User: This target shows a binder a helical surface that is mostly greasy, with leucines and isoleucines along it, but charged residues such as Lys68, Asp90, Arg109 and Glu116 sit among them. How does a small protein cover the grease and still cope with the charges? The target is a zinc-ribbon domain-containing protein from a Thermoproteota archaeon, and the binder is a 65-residue minibinder with two helices.

Target: MKLTTKKGGMVMIILCIKHDGECPQCGTTLHPSQLNCPSCGADIRWYQGNPFLCAECAKEEAKKVVPKDHLLHQLNSSLNLIFKALTFCDQNRFGECTEEISRAINELRNVLETIENNEIVEK

Starting binder: PPSRSERRRLKRELRRLLREIDRKEEELLRDIQSESPPPSEAAAYDVIADIPAIAQDVIDVAREL

Structure prediction before any mutation:
């Protein structure tokens, strides 16, 4: 959330340096060092952090480039854990089977999260 | 390389496949956490036997990204 408005009171405007380069009240260009608009005096608050980014922009800034081969290697590792778990199941070692299945699923979940949150490139 | 819409379709398919694996894990954990009787070899195997094929499908979809 980058802007908060309250009825009948002072408005504190919370801005993101990637989204919001202008005073919402007068349109004057703002710099991250400014706590008030130099033209109209509006009270400016920046998101906390450095850089001063909202959650969406911080997520995009953290987005990384990930090699596809790295992801495929991790997926093959997970598949191997699943085959190992089947071996434990064939041996009636059900506790060890569930532990390996849970590990494999966590690795698969992490790979999906990586694919969803980053840019995948051919390598 | 796939188009943007094809990449969106592939990511949806990956999410669907993972949800299917999650359901299998939940079933397995439920069966093992039962206090009595302990799971039979056949019952535990049946729950997880499809997971390798689903995981291979995840790999195949990821190769297309």
């Amino acid at each position: 959330m980058k802007l908060t408005t309250k009825k009948g009171g002072m408005v504190m405007i919370i801005l993101c340096i990637k989204h919001d380069g202008e005073c919402p009240q007068c349109g004057t260009t703002l710099h991250p060092s400014q706590l008030n608009c130099p033209s109209c005096g509006a009270d400016i608050r920046w998101y906390q952090g450095n850089p001063f980014l909202c959650a969406e922009c911080a997520k995009e800034e953290a987005k990384k480039v990930v090699p596809k081969d790295h992801l495929l290697h991790q997926l093959n590792s997970s598949l191997n854990l699943i085959f190992k778990a089947l071996t434990f199941c064939d041996q009636n070692r059900f506790g060890e089977c569930t532990e390996e299945i849970s590990r494999a699923i966590n690795e698969l979940r992490n790979v999906l999260e990586t694919i969803e949150n980053n840019e995948i490139v051919e390598k | 390389p796939p188009s943007r819409s094809e990449r969106r379709r592939l990511k949806r398919e990956l999410r669907r496949l993972l949800r299917e694996i999650d359901r299998k894990e939940e079933e397995l954990l439920r069966d093992i956490q039962s206090e009595s009787p302990p799971p039979s070899e056949a019952a535990a195997y049946d729950v997880i036997a499809d997971i390798p094929a689903i995981a291979q499908d995840v790999i195949d979809v990821a190769r297309e990204l």

Model: We can take one mutant at a time, each compared with the working design, meaning the best so far. Nothing here is measured in a lab: the structures are computed, and each effect is called from a structure prediction model's confidence in the interface.

User: Start in helix 1 of the binder, with Lys11Ala. What does the lysine do?

Model: Lys11 packs on the target's Ile115. Without it, predicted binding is unchanged, so the working design stays as it is. Ala11 only grazes Leu112, Ile115 and Glu116, but binder Arg7 gains hydrogen bonds to the target backbone at Ile115 and Asn118. Those may offset the lost packing.

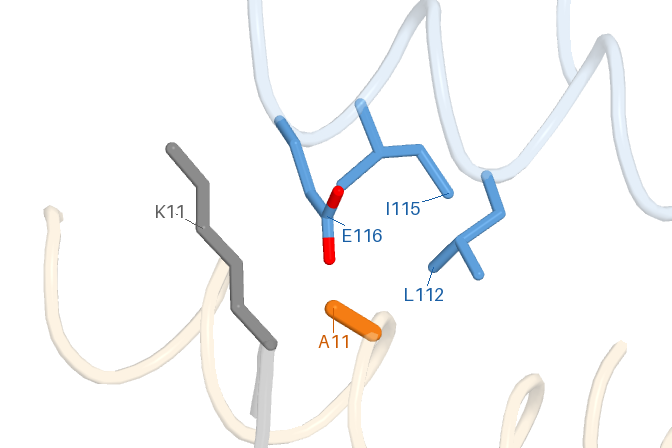
Lys11Ala in the binder, with the old side chain gray, the new one orange and target residues Leu112, Ile115 and Glu116 blue. These views use one predicted model apiece and draw its polar contacts as dashes; only those that persist from model to model count as bonds in the text.

User: And Lys11Arg, which keeps the positive charge at that spot?

Model: The same Ile115 contact is at stake, and this mutant comes out behind in the prediction. It is not carried forward. The model gives no trustworthy placement for Arg11, so the contacts don't explain the drop. Keeping the charge is evidently not enough.

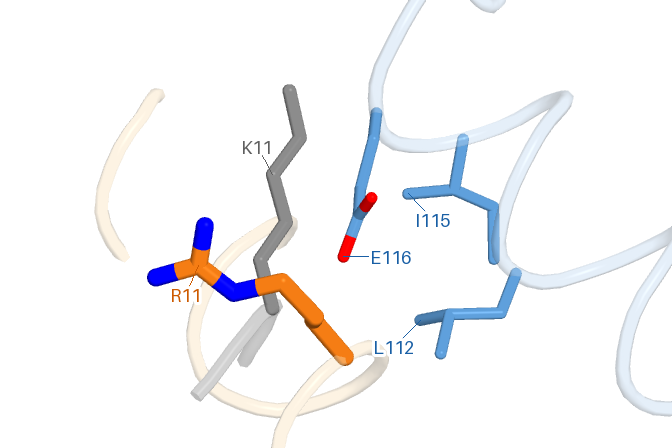
Lys11Arg in the binder, near target residues Leu112, Ile115 and Glu116.

User: Next, three swaps together: Glu25Arg and Leu29Glu in helix 1, and Ile59Asn in helix 2.

Model: Glu25 packs on target Ile101 and Ile105 and hydrogen-bonds to Ser102. Leu29 packs on Thr98, and Ile59 covers Leu75, Asn76 and Leu79. Predicted binding is reduced, and the working design stands. None of the new side chains is placed reliably. Putting charged or polar groups where Leu29 and Ile59 made greasy contacts probably hurts, but the trio can't be untangled.

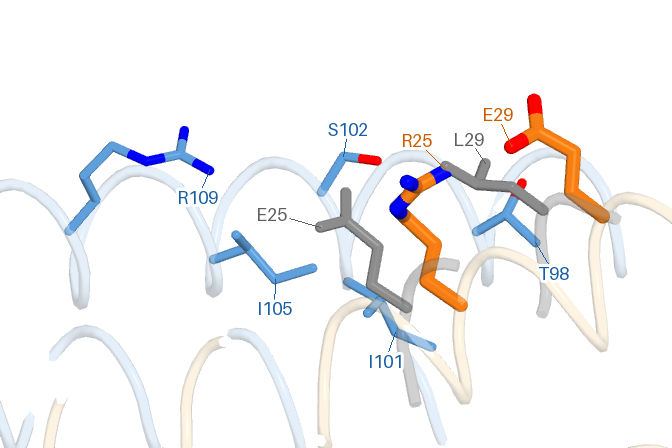
Glu25Arg and Leu29Glu in the binder, near target residues Thr98, Ile101, Ser102, Ile105 and Arg109.

User: At the start of helix 2, Glu41 sits close to the target's Asp90, negative beside negative. What does Glu41Leu do?

Model: It removes that clash of charges, yet the mutant is predicted to bind less well, and Glu41 stays. The pose of Leu41 is too uncertain to read. One plausible reason is that leucine, though neutral, offers an acidic neighbor nothing in return.

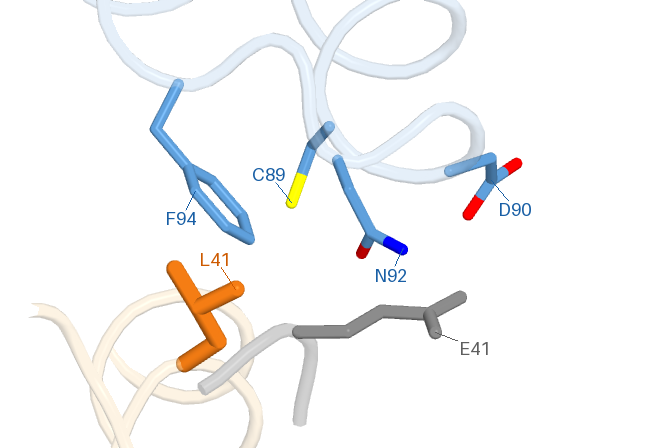
Glu41Leu laid onto the earlier design's pose, near target residues Cys89, Asp90, Asn92 and Phe94.

User: Near the end of helix 2, Ala62 lies beside greasy target residues. How does Ala62Ile fare?

Model: Ala62 makes only slight contact with Lys68, Leu72 and Leu75. With isoleucine there, predicted binding is reduced, so alanine is kept. The extra bulk may not fit, though without a confident pose that remains a guess.

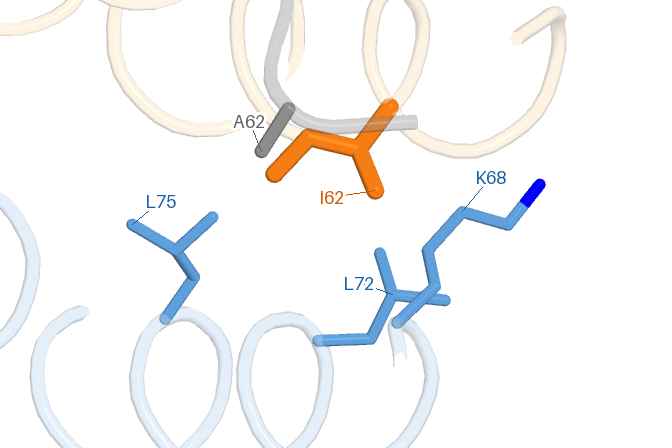
Ala62Ile in the binder, near target residues Lys68, Leu72 and Leu75.

User: Now a pair in helix 2: Glu41Arg with Tyr45Phe.

Model: Glu41 still faces Asp90 with like charge, while Tyr45 packs on Leu86, Cys89 and Asp90. The pair comes out ahead in the prediction, and both swaps join the working design. Arg41 now forms a salt bridge with Asp90 and also packs on Asn92. Phe45 keeps Leu86 and Cys89 but leaves Asp90. Replacing repulsion with attraction is a likely contributor, though the two swaps were not separated.

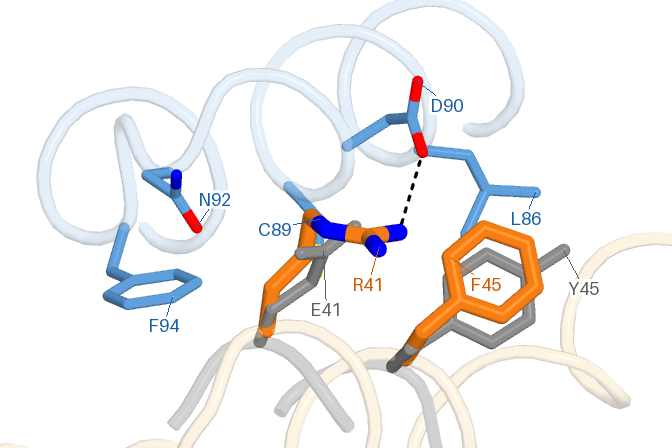
Glu41Arg and Tyr45Phe in the binder, near target residues Leu86, Cys89, Asp90, Asn92 and Phe94.

User: From there, Phe45Val together with Arg63Lys?

Model: Phe45 holds Leu86 and Cys89. Arg63 packs on Leu72, and its backbone hydrogen-bonds to Lys68. Predicted binding is greatly reduced, and neither swap is kept. No dependable pose shows what replaces those contacts. Valine is smaller and not aromatic, which may cost packing at 45, but this mutant alone can't say which swap does the damage.

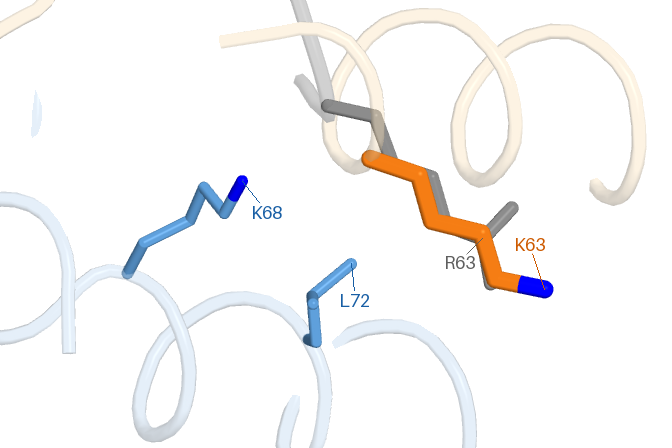
Arg63Lys in the binder, near target residues Lys68 and Leu72.

User: Back in helix 1, what about Leu28Pro?

Model: Leu28 packs on the target's Thr98. The proline mutant falls behind in predicted binding, and Leu28 remains. Its placement is unclear, but proline generally disrupts the middle of a helix, so the harm may reach beyond one lost contact.

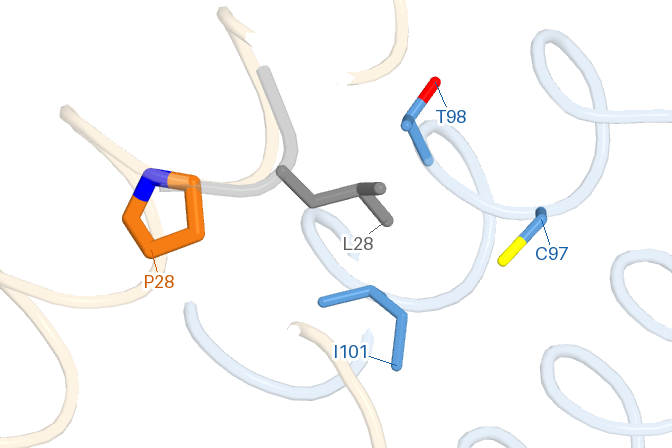
Leu28Pro in the binder, near target residues Cys97, Thr98 and Ile101.

User: Can Arg63 be tested by itself, as Arg63Ala?

Model: Yes. It has the same two partners as before, Lys68 and Leu72, and predicted binding is unchanged; the working design keeps arginine. Ala63 retains both contacts, which makes sense for the hydrogen bond because the binder's backbone makes it. Position 63 seems not to need a long side chain. That casts more suspicion on Phe45Val in the earlier pair, although Arg63Lys was never tried alone.

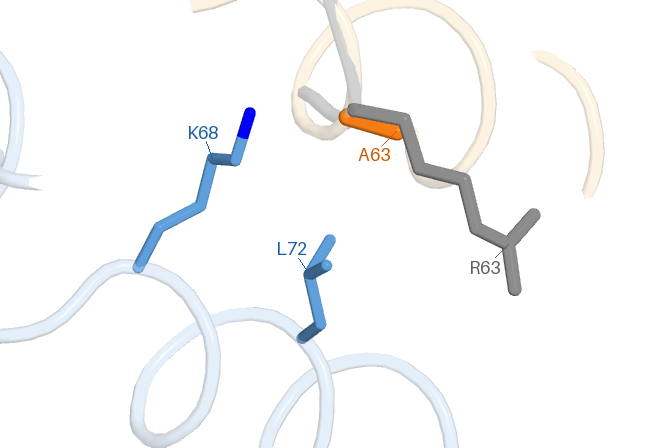
Arg63Ala in the binder, near target residues Lys68 and Leu72.

User: Ala55, in the middle of helix 2, is also small. What does Ala55Val do?

Model: Ala55 only brushes Leu79 and Ile82. With valine, predicted binding is improved, and the swap is carried forward. Val55 packs on Leu79 and Leu108, so the likely gain is more greasy surface against greasy neighbors.

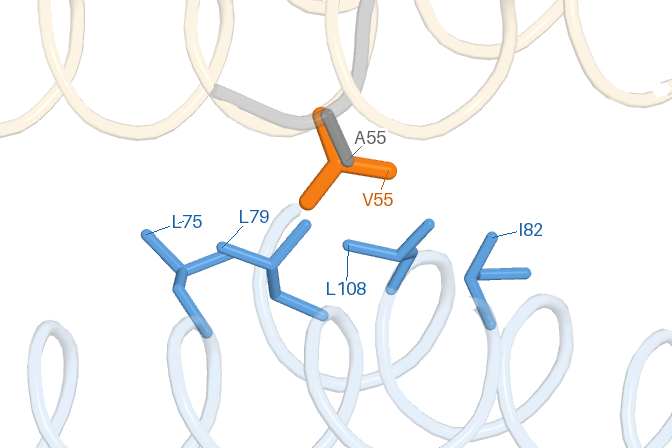
Ala55Val in the binder, near target residues Leu75, Leu79, Ile82 and Leu108.

User: Position 45 again, this time Phe45Trp.

Model: Phe45 packs on Leu86 and Cys89. The tryptophan mutant is ahead in the prediction, and Trp45 enters the working design. It touches the same two residues, so the contact list doesn't show where the gain comes from. A larger aromatic surface is a reasonable guess.

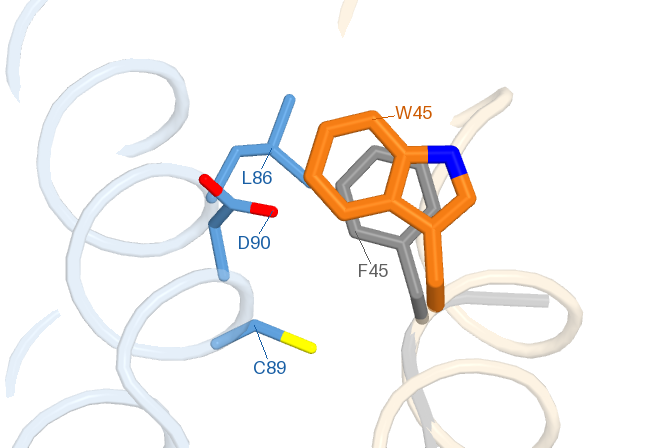
Phe45Trp in the binder, near target residues Leu86, Cys89 and Asp90.

User: Then Leu18Tyr in helix 1, with Glu64Asp near the end of helix 2?

Model: Leu18 now packs on Leu108 and Arg109, and Glu64 barely reaches Lys68. Predicted binding is unchanged, so neither swap is adopted. Tyr18 hydrogen-bonds to the backbone of Leu108 and packs on Leu108 and Leu112; Asp64 is as marginal as Glu64 was. Meanwhile binder Glu25 gains a salt bridge with Arg109 but loses Ile101 and Ser102. Gains and losses may roughly cancel.

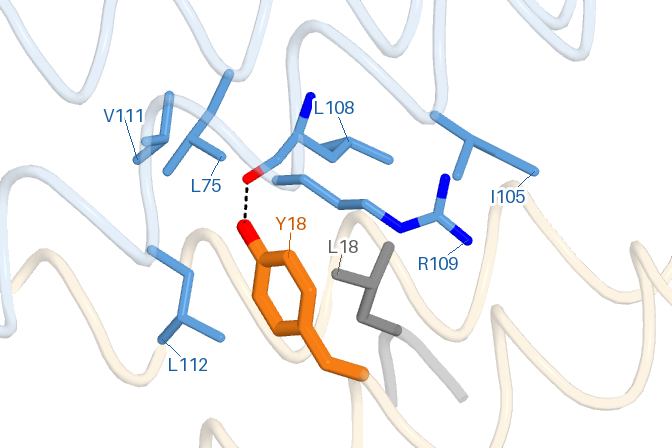
Leu18Tyr in the binder, near target residues Leu75, Ile105, Leu108, Arg109, Val111 and Leu112.

User: How about a gentle trim, Ile59Val?

Model: In the working design Ile59 packs on Leu75. Even this small change leaves predicted binding reduced, and isoleucine stays. Val59 still packs on Leu75, while binder Leu65 loses Ile115 and a few contacts appear near the start of helix 1. Valine's smaller greasy surface may be the cost.

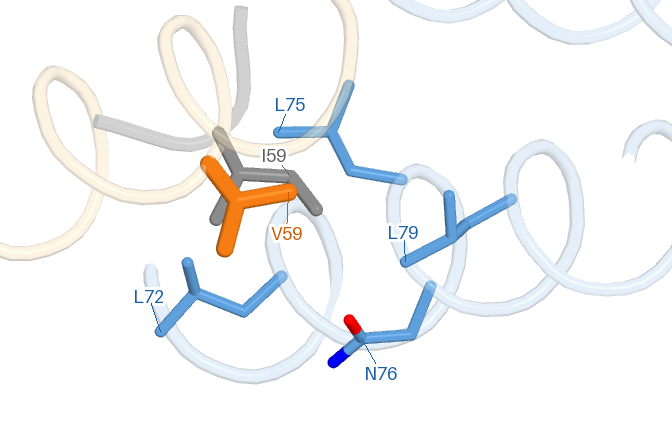
Ile59Val in the binder, near target residues Leu72, Leu75, Asn76 and Leu79.

User: Another trio: Glu13Arg and Leu29Ile in helix 1, with Pro52Ala in helix 2.

Model: Glu13 has no steady target contact, Leu29 packs on Thr98, and Pro52 packs on Ile82, Phe83 and Leu86. Predicted binding is improved, and all three swaps are kept. Oddly, the direct contacts shrink: Arg13 and Ile29 hold nothing steadily, and Ala52 only skims Leu79, Ile82 and Phe83. Elsewhere, Lys11 hydrogen-bonds to the backbone of Ile115 and Leu28 reaches Ile101. Losing a proline from a helix might help, but no single swap can claim the credit.

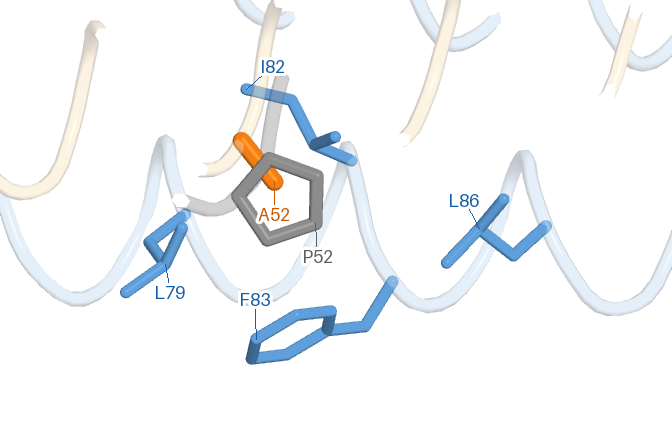
Pro52Ala in the binder, near target residues Leu79, Ile82, Phe83 and Leu86.

User: Asp22 in helix 1 pairs with a target arginine. What of Asp22Glu?

Model: Asp22 forms a salt bridge with Arg109. Lengthening the acid leaves predicted binding unchanged, and aspartate stays. Glu22 makes the same salt bridge, so the negative charge probably matters more than the length.

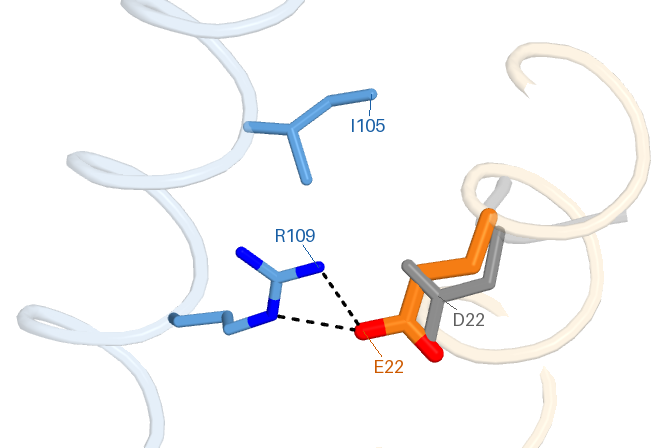
Asp22Glu in the binder, near target residues Ile105 and Arg109.

User: And Glu26Val in helix 1 with Ile48Thr in helix 2?

Model: Glu26 has no steady contact, while Ile48 packs on Leu86, Cys89, Cys97 and Ile101. The prediction shows no real difference, so the working design is left alone. Val26 still touches nothing steadily. Thr48 keeps Leu86 and Ile101, adds Ala85 and loses both cysteines. Binder Ala44 and Ile51 pick up contacts with Phe94 and Ile101, which may compensate.

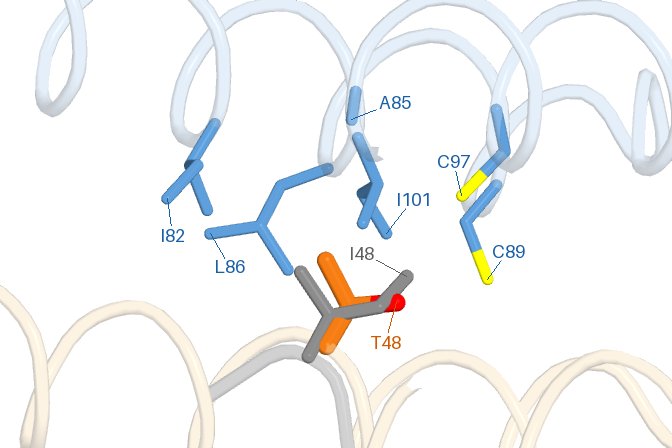
Ile48Thr in the binder, near target residues Ile82, Ala85, Leu86, Cys89, Cys97 and Ile101.

User: So which design finishes on top, and what does it carry?

Model: The best is the working design with Glu13Arg, Leu29Ile, Glu41Arg, Tyr45Trp, Pro52Ala and Ala55Val. Its predicted binding is far better than the starting design's.

Final binder: PPSRSERRRLKRRLRRLLREIDRKEEELIRDIQSESPPPSRAAAWDVIADIAAIVQDVIDVAREL

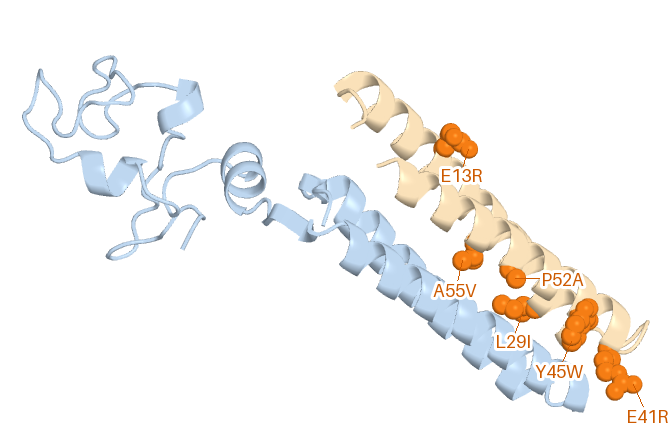
The whole final complex, target pale blue and binder pale orange, with the side chains that differ from the start as orange spheres.

User: What does this target want from a binder, then?

Model: The predictions favor two greasy helix faces with charges placed to match. In helix 1, Leu14, Leu18, Ile21, Leu28 and Ile32 cover target residues from Phe94 to Ile115; avoid proline at 28. Keep an acid at 22 for Arg109. Position 11 tolerates alanine but not arginine.

In helix 2, the predictions favor a large aromatic at 45, tryptophan over phenylalanine, against Leu86 and Cys89. They also favor valine over alanine at 55 and full-sized isoleucine at 59. Position 62 should stay small, and 63 can be alanine. At 41, near Asp90, both glutamate and leucine look poor; arginine looks better, though it arrived with another swap. The benefit of changing 13, 29 and 52 is known only for the three together.